# Mutating a minibinder against a Collinsella DUF559 protein

Target, from a Collinsella DUF559 domain-containing protein: METAFVMMLVMPKREGGLGIRGLEMDYRIEVNARARHLTARSCFYCDVYLPRIHLDIEYHGFFHDDEMRAVEDDERERALRAMGHGVMAIRRWGFFNRAVFGRFMLCIRRKMGISPAALPDEFELRQEELRRFVLRRMA

Starting minibinder, 75 residues: REEEELRRFLHNVYFGLVKEARSNGEVSSSAFDLMEDISDLKESNSYTEAEIYKRIRELIPEYGFDIEELIKAAQ

The site centred on a hydrophobic patch formed by target Val6, Met7, Val10, Met11 and Phe133, bordered by charged target residues including Arg14, Glu15, Arg21, Arg136 and Arg137. The binder engaged it mainly through helices 1 and 2 and the loop between them.

All structures and outcomes here are computed predictions, untested by experiment. Residues belong to the binder unless marked as the target's.

## 1. His11 to Lys, Met35 to Ile

His11, in helix 1, lay against target Phe133 and hydrogen-bonded to its backbone, while Met35, in helix 2, touched target Pro12. The predicted effect of these mutations was weaker binding. Ile35 added target Met11, but Lys11 lost the hydrogen bond and brought positive charge near target Arg136, a plausible cost.

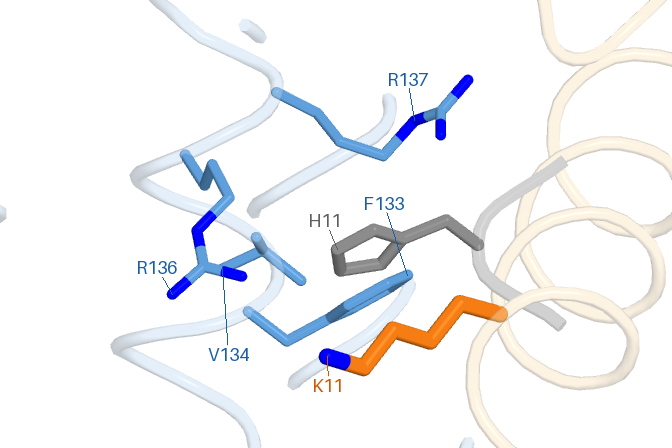
His11 to Lys beside target Phe133 and Arg136, with the old side chain gray, the new orange and target residues blue. Each close-up shows one of several predicted models, with close polar atoms joined by dashes; the text goes by what most predictions agree on, which may be fewer bonds.

## 2. Lys19 to Thr, Gly25 to Leu, Glu43 to Tyr

Lys19 (helix 1) touched target Thr3, Gly25 (loop) paired backbones with target Met25, and Glu43 (helix 2) formed salt bridges with target Arg14 and Arg126. These mutations were expected to leave binding about the same, and were not kept. The binder shifted, and new contacts, including a Tyr43 hydrogen bond to target Glu15, perhaps offset the lost bridges and pairing.

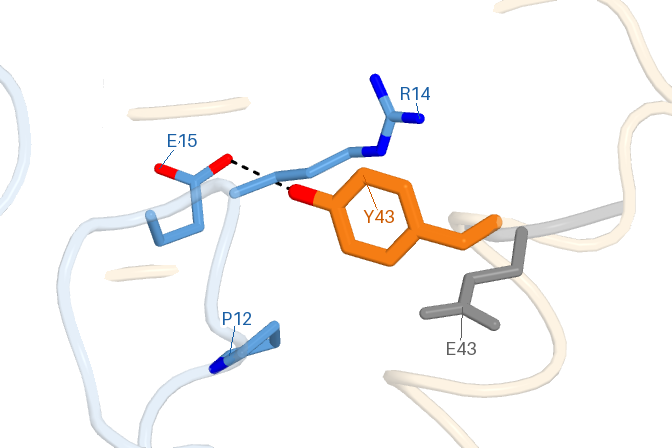
Glu43 to Tyr near target Pro12, Arg14 and Glu15, with the old binder superposed on the new pose.

## 3. Asn12 to Leu, Lys19 to Gln, Ala21 to Phe

Along helix 1, Asn12 hydrogen-bonded to target Arg137, Lys19 met target Thr3, and Ala21 grazed target Met25. With these mutations, the modelled interaction was undermined. The variant could not be placed reliably, so contacts offered no explanation.

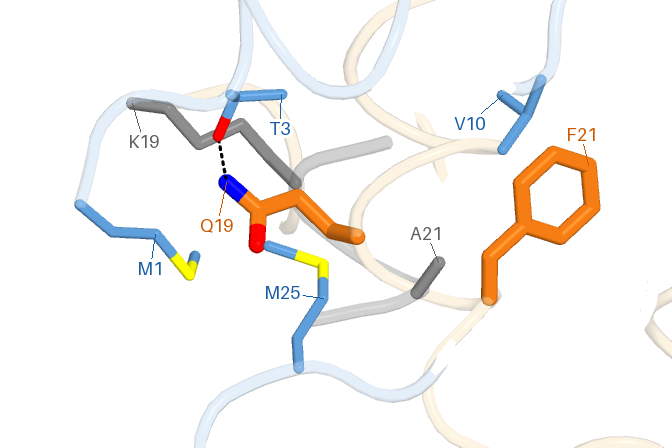
Lys19 to Gln and Ala21 to Phe, with target Thr3 and Met25.

## 4. Tyr14 to Leu, Phe32 to Val

Tyr14 (helix 1) spanned target Met7, Met11 and Phe133, and Phe32 (helix 2) covered target Val10, Ile20 and Arg21. The predicted interaction with this variant suffered. Leu14 retained only target Met11 and Val32 only target Arg21, suggesting that too much hydrophobic packing had gone.

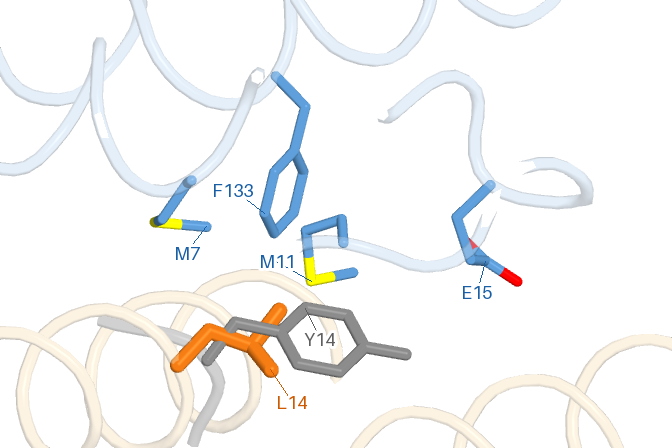
Tyr14 to Leu, with target Met7, Met11 and Phe133.

## 5. Val18 to Thr, Asp40 to Ala, Glu43 to Gln

Val18 (helix 1) sat against target Thr3, Val6 and Met7. On helix 2, both acids paired with target Arg14, and Glu43 also with target Arg126. The computed advantage went to the best design so far. Thr18 put a hydroxyl among the same largely nonpolar neighbours, and the salt bridges vanished; either could have hurt.

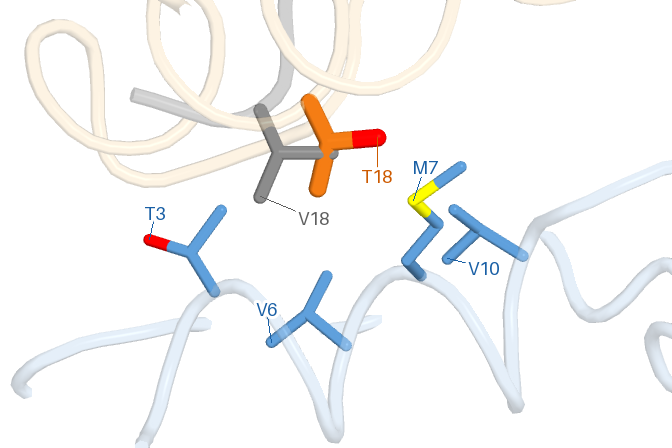
Val18 to Thr, with target Thr3, Val6 and Met7.

## 6. Tyr14 to Val, Glu43 to Asn

Tyr14 lay across the hydrophobic patch, and Glu43 bridged two target arginines. The modelled effect was weaker binding. Val14 fell short of target Phe133, and Asn43 traded the bridges for a hydrogen bond to target Glu15, apparently too little compensation.

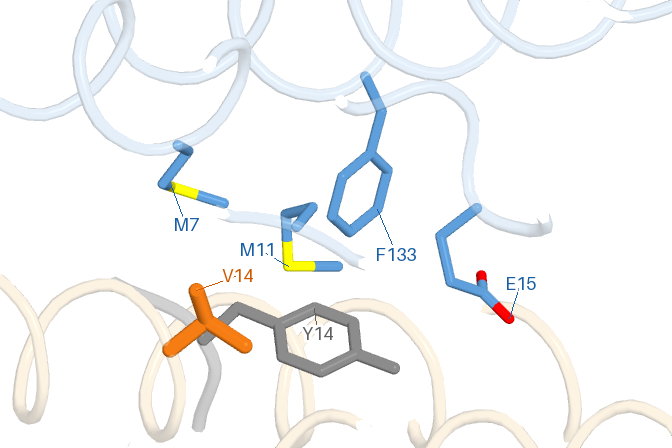
Tyr14 to Val, with target Met7, Met11 and Phe133.

## 7. Val18 to Ile

Val18 contacted target Thr3, Val6 and Met7. This mutation was expected to improve binding, and was carried forward. Ile18 touched only target Thr3 and Val6, so extra partners did not explain the gain. Its additional carbon may simply have filled the space better.

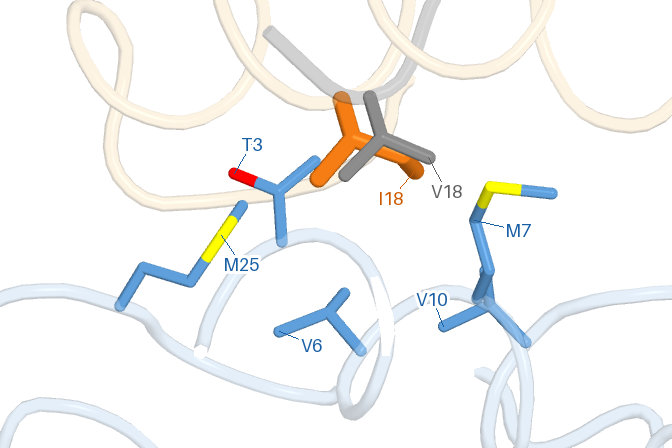
Val18 to Ile, with target Thr3, Val6 and Met7.

## 8. Ile18 to Leu

Ile18 rested on target Thr3 and Val6. Swapping it for its isomer undermined the predicted interaction. Leu18 additionally reached target Met7 and Val10, while Phe32 lost target Ile20. Shape probably mattered more than reach, since leucine branches farther from the backbone than isoleucine.

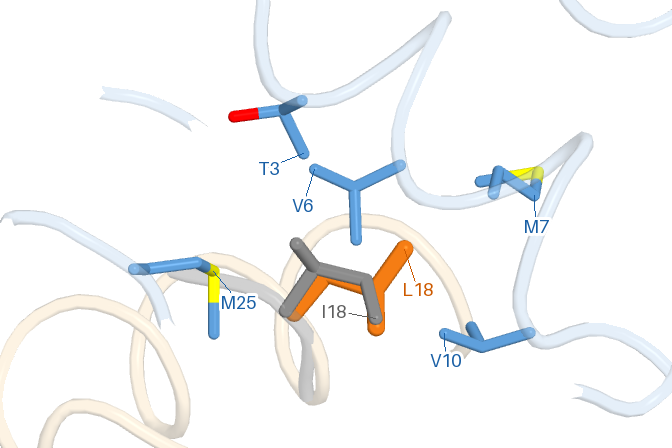
Ile18 to Leu, with target Thr3, Val6, Met7 and Val10.

## 9. Phe32 to Met, Glu49 to Ser

Phe32 lay against target Val10, Ile20 and Arg21, whereas Glu49, in helix 3, made no lasting contact. The modelled interaction benefited, and both mutations were kept. Met32 exchanged target Ile20 for target Gly19. A flexible chain may suit this target loop better than a ring, although neither mutation was tested alone.

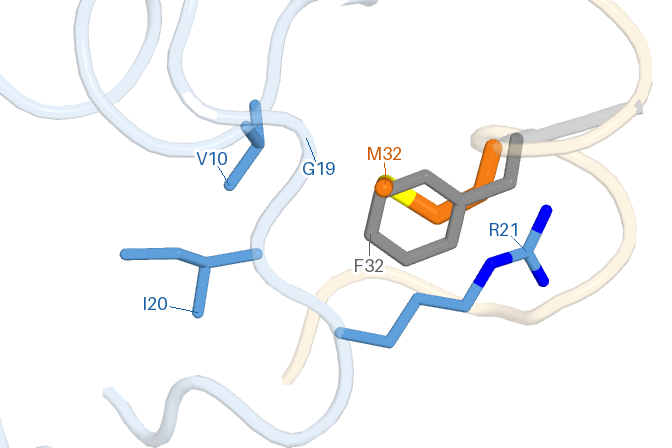
Phe32 to Met, with target Val10, Gly19, Ile20 and Arg21.

## 10. Lys42 to His, Glu43 to Tyr

In helix 2, Lys42 formed a salt bridge with target Glu15, while Glu43 touched target Arg14 and paired with target Arg126. The predicted advantage stayed with the best design so far. His42 hydrogen-bonded to target Glu15 and Tyr43 to the target Arg14 backbone, probably poor substitutes for charge pairs.

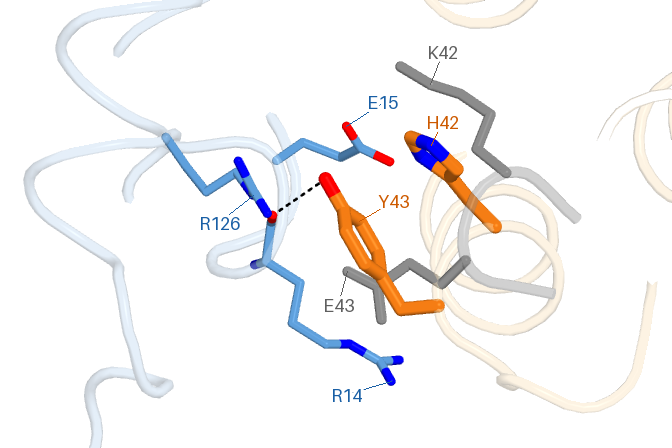
Lys42 to His and Glu43 to Tyr, with target Arg14, Glu15 and Arg126.

## 11. Tyr14 to Phe

Tyr14 still touched target Met7, Met11 and Phe133. The computed effect of removing its hydroxyl was weaker binding. Phe14 held only target Met11. The hydroxyl had no evident hydrogen bond to the target, so it may instead have helped position the ring.

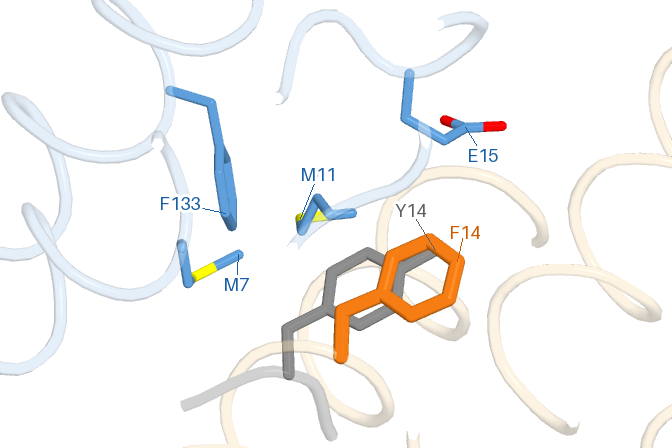
Tyr14 to Phe, with target Met7, Met11 and Phe133.

## 12. His11 to Leu, Lys42 to Glu

His11 leaned on target Phe133 and now hydrogen-bonded to the target Arg136 backbone, while Lys42 paired with target Glu15. These mutations were expected to weaken binding greatly. Leu11 kept the packing without the hydrogen bond, and Glu42 set one acid beside another, probably turning attraction into repulsion.

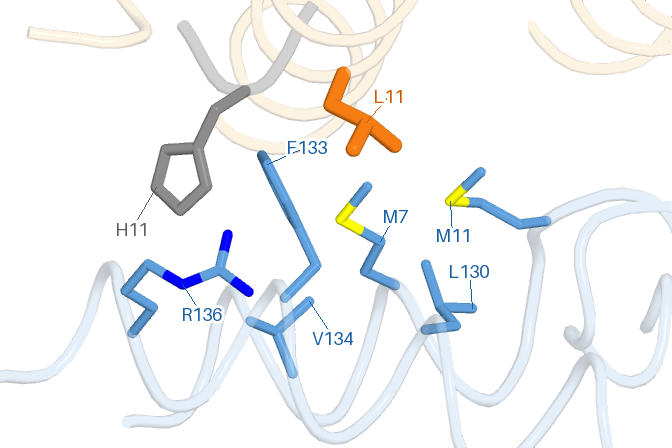
His11 to Leu, with target Phe133 and Arg136.

## 13. Arg7 to Pro, Arg8 to Glu, Tyr53 to Met

Arg7 (helix 1) touched target Phe133 and the like-charged target Arg136. Neither Arg8 nor Tyr53 (helix 3) had a persistent target partner. Through these mutations, the predicted interaction was reinforced, and all three were kept. Pro7 only brushed the target, while Glu8 formed salt bridges with target Arg136 and Arg137. Better charge matching was the likely reason, though the individual contributions were not separated.

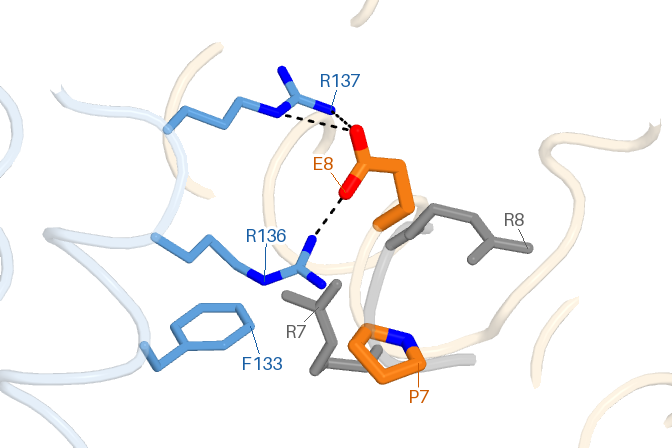
Arg7 to Pro and Arg8 to Glu, with target Phe133, Arg136 and Arg137.

## 14. Asn12 to Leu, Lys42 to Phe

Asn12 hydrogen-bonded to target Arg137, and Lys42 paired with target Glu15. The modelled interaction with this variant suffered. In a shifted pose, Leu12 met target Phe133 and Phe42 lay on target Pro12, Arg14 and Glu15. This packing apparently could not replace both polar contacts and the Glu8 bridges, which also disappeared.

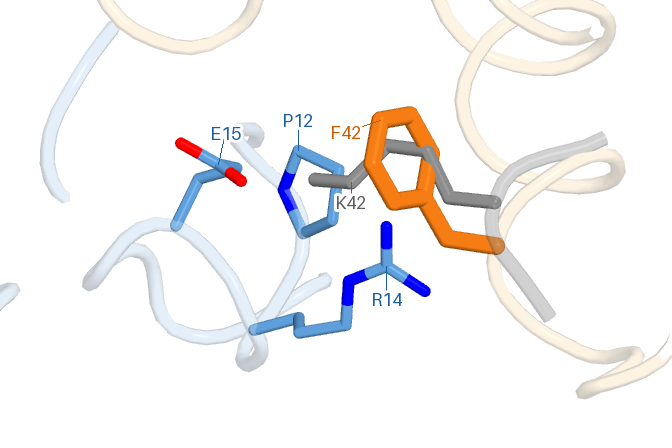
Lys42 to Phe near target Pro12, Arg14 and Glu15, with the old binder superposed on the new pose.

## 15. Asp33 to Tyr, Met35 to Phe, Glu43 to Asp

Along helix 2, Asp33 paired with target Arg21, Met35 covered target Val10, Met11 and Pro12, and Glu43 lay along and paired with target Arg14. The best design so far held a large predicted advantage. Tyr33 lost the salt bridge, Phe35 kept the same neighbours, and Asp43 retained the bridge without the packing. The broken pair was one likely cause, though the bulk of Phe35 may have contributed.

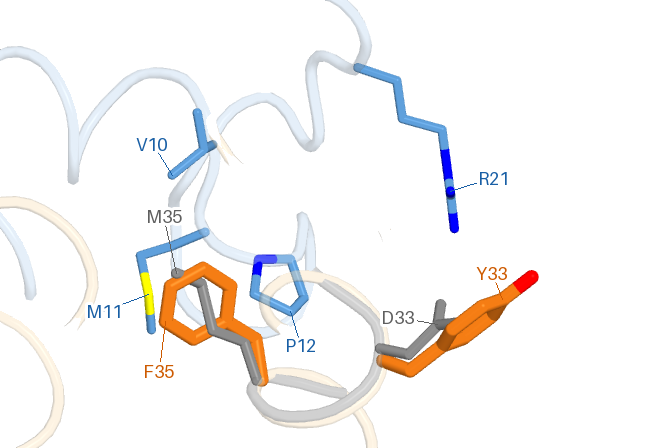
Asp33 to Tyr and Met35 to Phe, with target Val10, Met11, Pro12 and Arg21.

## 16. Ser39 to Asp, Asp40 to Asn, Glu43 to Leu

Ser39, in helix 2, hydrogen-bonded to target Glu15, while Asp40 and Glu43 paired with target Arg14. The expected effect was much weaker binding. Asp39 gained a bridge to target Arg14 but sat near the acidic target Glu15, and both original bridges were lost. Together these costs probably outweighed the new pair.

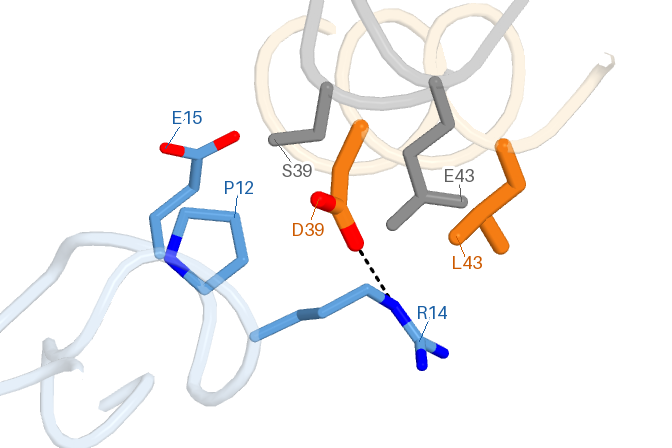
Ser39 to Asp and Glu43 to Leu, with target Pro12, Arg14 and Glu15.

## What this target wants from a binder

The best design overall: REEEELPEFLHNVYFGLIKEARSNGEVSSSAMDLMEDISDLKESNSYTSAEIMKRIRELIPEYGFDIEELIKAAQ

It carried Arg7 to Pro, Arg8 to Glu, Val18 to Ile, Phe32 to Met, Glu49 to Ser and Tyr53 to Met. Its interface was confidently modelled, and its predicted binding was far better than at the start.

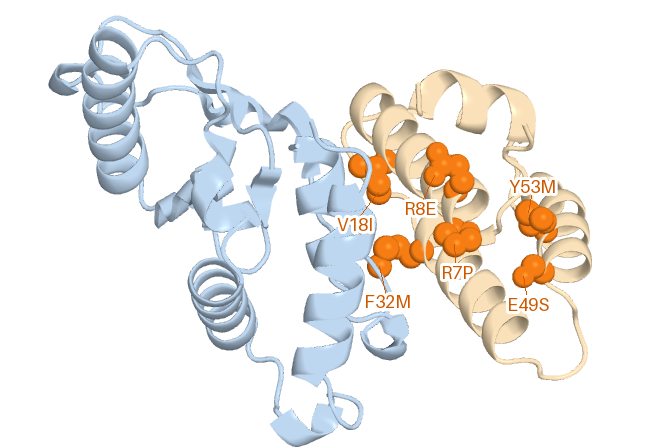
The final complex, with the target pale blue, the binder pale orange and the mutated side chains as orange spheres.

Over the hydrophobic patch, the predictions favored precise shapes: tyrosine over phenylalanine at binder position 14, and isoleucine over valine or leucine at 18. Phe15, never varied, and methionines at 32 and 35 supplied much of the remaining packing.

Around the patch they favored complementary charge, although this evidence came from combined mutations. That meant an acid at 8 for target Arg136 and Arg137, another at 33 for target Arg21, acids at 36 (never varied), 40 and 43 for target Arg14, and lysine at 42 for target Glu15. His11, Asn12 and Ser39 were best left alone. The predictions argued against shrinking Tyr14, trading salt bridges for neutral bulk, and placing positive charge beside target Arg136 or negative charge beside target Glu15.